Biochemist: The target is a (2Fe-2S)-binding protein from Alphaproteobacteria: MSHTVVVQPSGISFEADSGETVMAAARRAGIKWPTVCGGHGECAVCFVELVDDDGLQPLTNPEKTVLGRSTNRPRHGGVLRMACQLRVDHDLEVWRIGIRPPKV

The starting minibinder is: SYNNMYAMLPEIRELIKQKAQQQGIQLSPKMIERMMDAIRDLIIGYMEHPNKVSIDELADNLKAAAGVISKQTLKDLIKKYLQ

Here is the predicted structure of the unmutated complex.
């Protein structure tokens, strides 16, 4: 079963399989997602603000550590997650600048 | 205006090298290029939507990629290149 992830403000969207992380799904779709650690949950570069969060997916231990030491805060009415940790289990809307569409 | 914001990239690269050295942090050339690649894309994202993304939000995103540089220094650089 797949779900749609929409990234604001760009409007870029992609499909994700249930249980796939946001970053893995974006990469599979050819979308360039900013990262320094390569998606290993060690840096906060993959921040997203998850809009319309239902609160059912608890933070992972990497998320607690990395987000807990960050001064970043929600600005769009959502919650901060890490795209390399956040697993897709329904259609999502996230706020994140700097992702790039696939090259043609 | 895009060209103006791109001009901050060499200054950020030098600040990463300087601040890492001052803090005793070893950064490989490959790690620096990953950081600069992420920083470039974040700046592009800001320039594409400047009325929807604040300087404070851009600074937090840049801080995540360039953690050796303070958020205030990043805010000051952004403001310098928006002139």
């Amino acid at each position: 079963m797949s779900h749609t992830v929409v990234v604001q403000p760009s409007g870029i969207s992609f499909e994700a399989d249930s249980g796939e992380t946001v970053m893995a799904a974006a990469r599979r779709a050819g979308i360039k997602w900013p990262t320094v650690c390569g998606g290993h949950g060690e840096c906060a570069v993959c921040f997203v603000e998850l809009v319309d969060d239902d609160g059912l997916q608890p933070l992972t231990n990497p998320e607690k550590t990395v987000l807990g030491r960050s001064t970043n805060r929600p600005r769009h009415g959502g919650v901060l997650r890490m795209a390399c940790q956040l697993r897709v289990d329904h259609d999502l809307e996230v706020w994140r600048i700097g992702i790039r569409p696939p090259k043609v | 205006s895009y060209n103006n914001m791109y001009a901050m990239l060499p200054e950020i690269r030098e600040l990463i090298k300087q601040k890492a050295q001052q803090q005793g942090i070893q950064l490989s050339p490959k790690m620096i290029e990953r950081m600069m690649d992420a920083i470039r894309d974040l700046i592009i994202g800001y320039m594409e939507h400047p009325n929807k993304v604040s300087i404070d939000e851009l600074a937090d995103n840049l801080k995540a990629a360039a953690g050796v540089i303070s958020k205030q220094t990043l805010k000051d650089l952004i403001k310098k290149y928006l002139q």

Structural biologist: Every structure and binding effect here is a computer prediction, not a measurement.

Biochemist: What do R34H and L42I do together in the binder's second helix?

Structural biologist: The mutant scores far below the starting design, our baseline. His34 grazes the target's Thr35, where arginine also reached Val36, and Ile42 rests on target Ile97 as leucine did. These small differences don't identify the costly replacement.

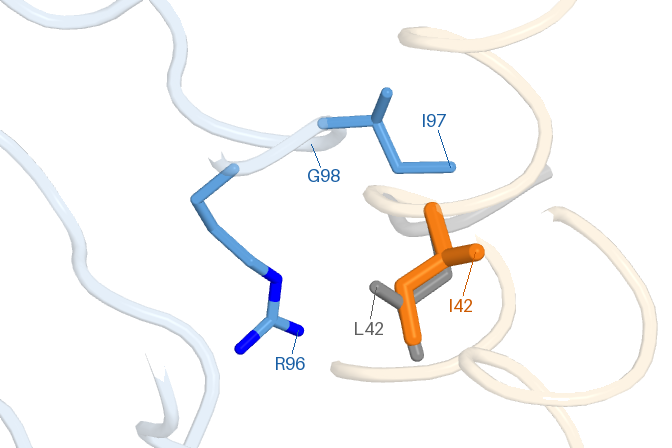
L42I near target Arg96, Ile97 and Gly98, with the old side chain gray, the new one orange and target residues blue. Dashes in these pictures mark polar contacts in a single prediction; the discussion ignores those that don't recur across predictions.

Biochemist: And S54N, in the loop before helix 3?

Structural biologist: It scores far below the baseline. Serine and asparagine both only brush the target's Arg75, so the contacts leave the drop unexplained.

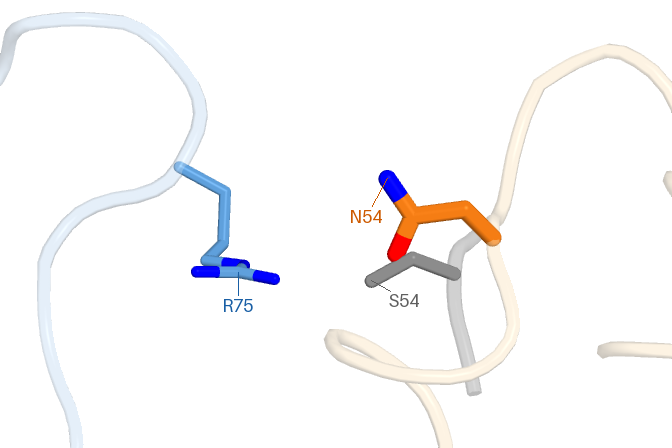
S54N beside target Arg75.

Biochemist: What about K52R, in the same loop?

Structural biologist: That scores below the baseline. Lysine lies against the target's Pro9 and Trp95. Arginine keeps the charge and hydrogen-bonds to the Pro9 backbone, but leaves Trp95. Binder Asp37 also loses its salt bridge to target Lys32, so the cost may be spread out.

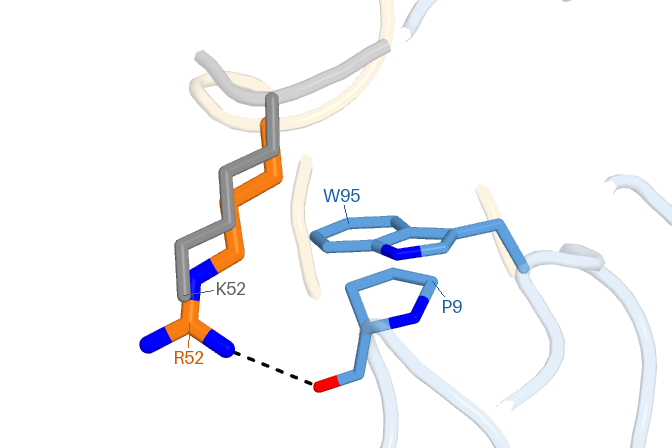
K52R with target Pro9 and Trp95.

Biochemist: Suppose K52L is paired with A38L in helix 2?

Structural biologist: The pair scores far below the baseline, and no reliable bound arrangement emerges. Ala38 sits just within reach of the target's Pro34, Thr35 and Val45. Leucine might crowd them, but Lys52 changes too, so that is only a guess.

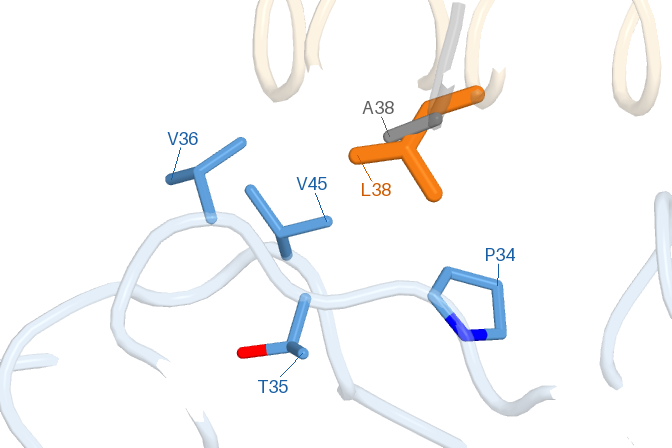
A38L among target Pro34, Thr35, Val36 and Val45.

Biochemist: How does H49M fare, just after helix 2?

Structural biologist: Far below the baseline is where it scores. Histidine leans on the target's Pro9, and methionine adds Ser10. Elsewhere, binder Ala64 parts from target Ala44, and binder Asp41 from target Arg100. A flexible chain may be a poor substitute for a ring here.

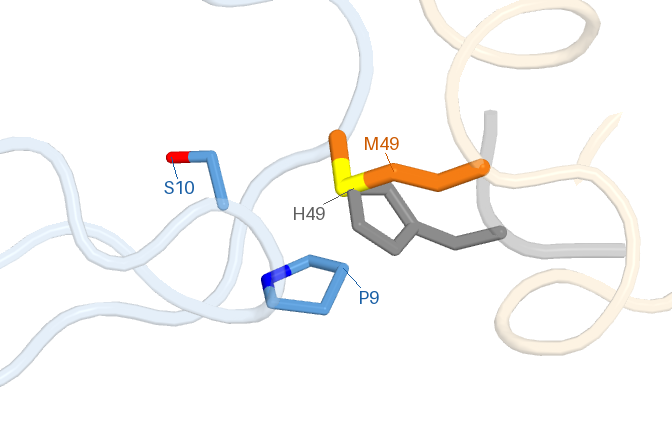
H49M next to target Pro9 and Ser10.

Biochemist: And H49F?

Structural biologist: It scores above the baseline and is carried forward. Phenylalanine touches the same Pro9 and Ser10 as methionine, so reach alone isn't the explanation. Aromatic faces stack well against proline, and this larger, less polar ring may do so better than histidine.

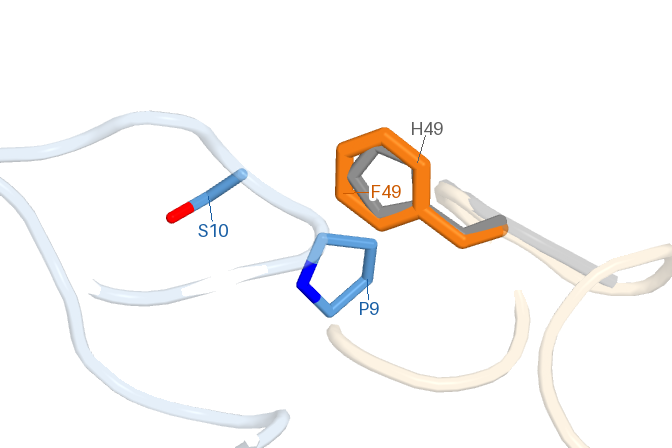
H49F next to target Pro9 and Ser10.

Biochemist: What happens with K52E plus N61E in helix 3?

Structural biologist: This mutant scores far below the baseline. Lys52 touched only the target's Trp95 in this background, whereas Glu52 adds Pro9, Ile97 and a hydrogen bond to His76. Glu61 forms salt bridges with target Arg75 and Arg96 but gives up asparagine's packing against Phe47 and Ile97. Binder Asp56 loses its own bridge to Arg75, so the added acids may just displace useful interactions.

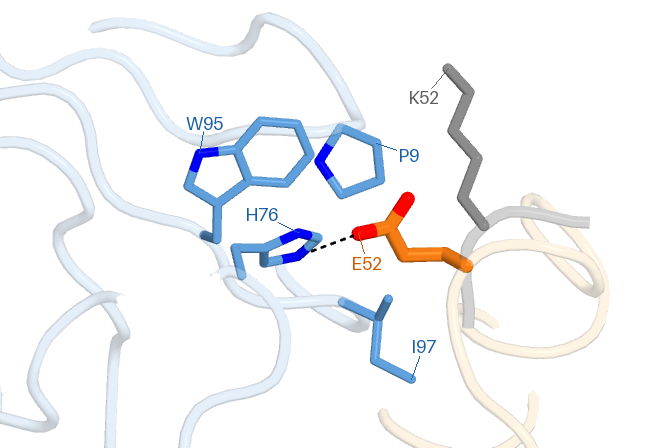
K52E with target Pro9, His76, Trp95 and Ile97.

Biochemist: What does L42D do in helix 2?

Structural biologist: It scores above the baseline, so Asp42 joins Phe49. Leucine rested against the target's Pro34, while aspartate forms a salt bridge with Arg96. Binder Met31 and Arg34 also settle against target Val36. Pairing with that arginine appears to be worth more than the hydrophobic contact.

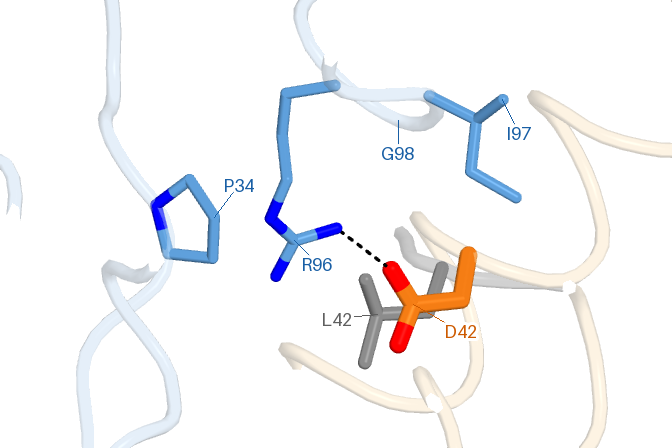
L42D with target Pro34, Arg96, Ile97 and Gly98.

Biochemist: How about K52L combined with N61S?

Structural biologist: Together they score about level with the baseline, which stays. Leu52 trades the target's Trp95 for Pro9. Ser61, though shorter, preserves asparagine's contacts with Phe47 and Ile97 and its hydrogen bond to Arg96. Leucine seems tolerable at 52 here, which points suspicion toward A38L in the earlier pair.

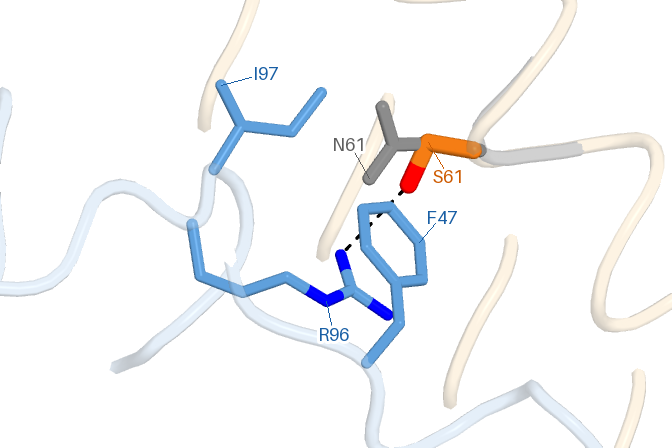
N61S with target Phe47, Arg96 and Ile97.

Biochemist: Back in the loop, what does S54D give?

Structural biologist: A score below the baseline. Serine's glancing contact with the target's Arg75 becomes a salt bridge, while binder Glu57 loses a hydrogen bond to target Trp95. The new charge pair apparently doesn't repay the loss of serine.

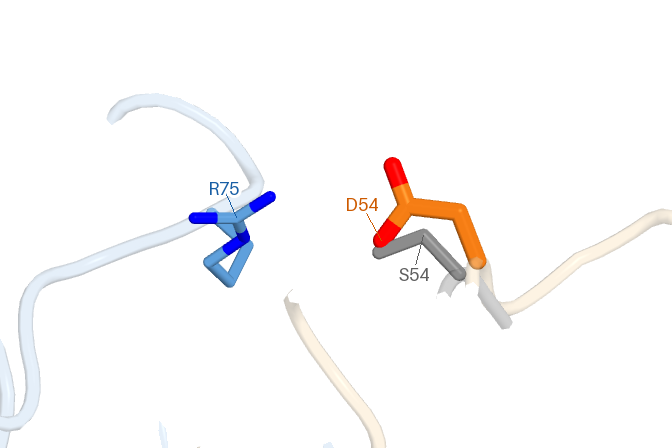
S54D beside target Arg75.

Biochemist: And D56E, in helix 3?

Structural biologist: It scores roughly even with the baseline and isn't kept. Aspartate holds the target's Arg75 through a salt bridge and a backbone hydrogen bond, whereas the longer glutamate hardly meets it. New hydrogen bonds from binder Lys71 to target Thr71 may compensate.

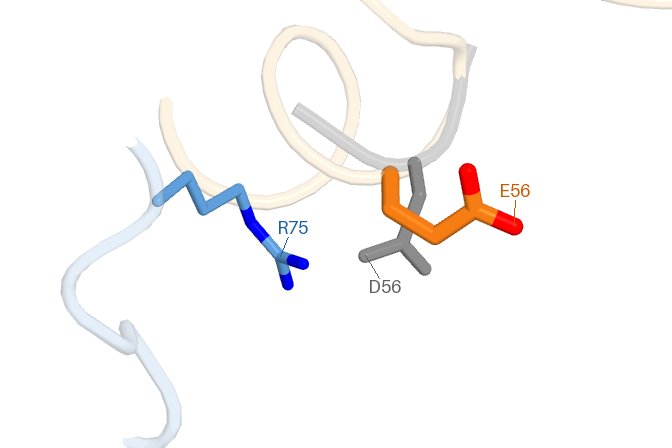
D56E beside target Arg75.

Biochemist: What about M35K in helix 2?

Structural biologist: The score hardly moves, and methionine stays. Both side chains lie against the target's Val36, so lysine's hydrocarbon stem can probably do the same job.

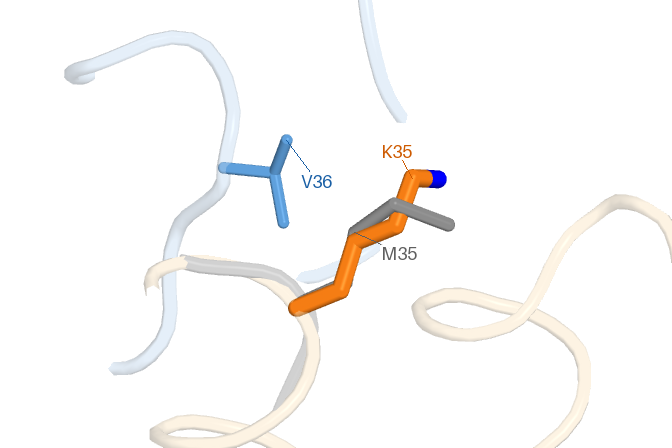
M35K beside target Val36.

Biochemist: What comes of Q22E in helix 1, together with N61S?

Structural biologist: This mutant scores above the baseline, and both replacements are carried forward. Neither glutamine nor glutamate at 22 makes a lasting target contact. Ser61 retains the target's Phe47 and the hydrogen bond to Arg96 but lets go of Ile97, and binder Asp60 gains a hydrogen bond to target Thr71. Neither replacement appears alone, so the credit can't be assigned.

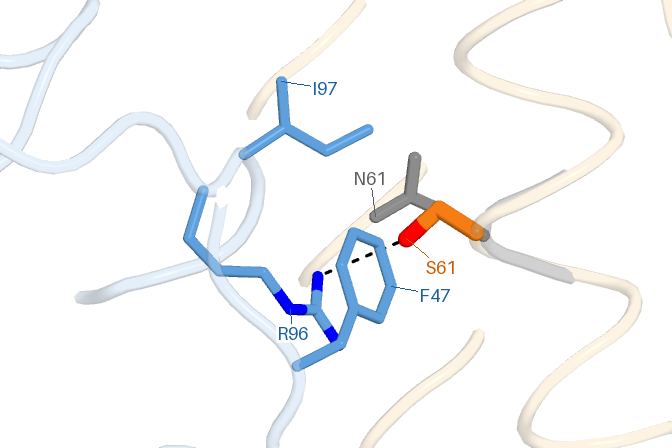
N61S with target Phe47, Arg96 and Ile97.

Biochemist: How does the loop take S54A?

Structural biologist: It scores far below the baseline. Alanine loses serine's faint contact with the target's Arg75, and Asp60's bond to Thr71 disappears. Since asparagine and aspartate also fall short, serine may matter within the binder, perhaps by capping the start of helix 3 with its hydroxyl.

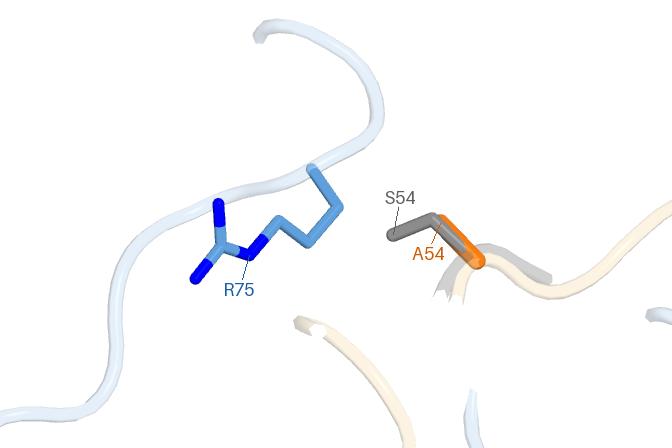
S54A near target Arg75.

Biochemist: And K71P, in helix 4?

Structural biologist: That one scores below the baseline. Lysine sits near the like-charged target Arg75, while proline only skims target Thr71. The repulsion goes, but so do binder Asp56's bridge to Arg75 and Asp60's bond to Thr71. Proline may alter the backbone enough to shift those neighbours.

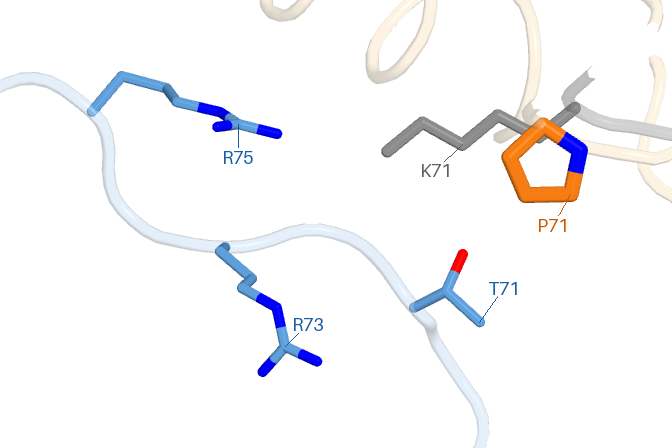
K71P with target Thr71, Arg73 and Arg75.

Biochemist: What about D41E in helix 2 with E57K in helix 3?

Structural biologist: The combination scores far below the baseline. Asp41 pairs with the target's Lys32 and lies against Gly98 and Arg100, but glutamate bridges only to Arg100. Position 57 leaves target Arg75 and His76, with lysine instead bridging to Glu49 and hydrogen-bonding to Asn72 and the Arg73 backbone. Binder Asp56 and Asp60 both lose their bridges to Arg75. Reversing a charge in that acidic cluster is a plausible cause, though D41E may contribute.

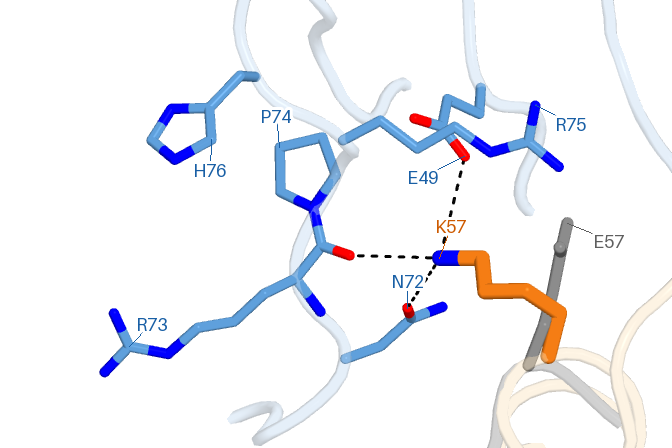
E57K with target Glu49, Asn72, Arg73, Arg75 and His76.

Biochemist: Which design is best overall?

Structural biologist: The one carrying Q22E, L42D, H49F and N61S, which scores far above the start and has a confidently predicted interface: SYNNMYAMLPEIRELIKQKAQEQGIQLSPKMIERMMDAIRDDIIGYMEFPNKVSIDELADSLKAAAGVISKQTLKDLIKKYLQ

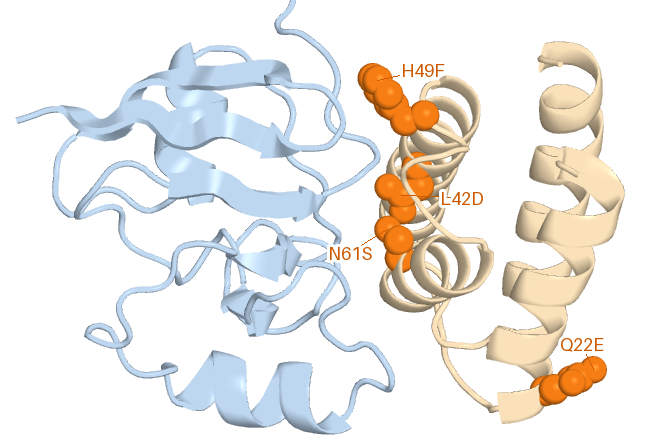
The final complex, with the target pale blue, the binder pale orange and side chains that differ from the start as orange spheres.

Biochemist: So what does this target want from a binder?

Structural biologist: The predictions favor well-placed acids facing its basic residues. Binder Asp41, Asp42 and Glu48 pair with target Lys32, Arg96 and Arg100 respectively, while Asp56, Glu57 and Asp60 gather around Arg75. They also favor an aromatic ring at binder position 49 against target Pro9, and serine at 54.

Nonpolar contacts complete the modelled interface: binder Met35 on target Val36, Val53 on Ile97, and Ala64 on Ala44, Val45 and Phe47. Position 61 suits a small polar residue that hydrogen-bonds to Arg96.

The predictions argue against methionine at 49, arginine at 52, proline at 71 and, less certainly, bulk at 38 or positive charge at 57. Extra salt bridges are no guarantee either, as those from 54 and 61 come with weaker predicted binding.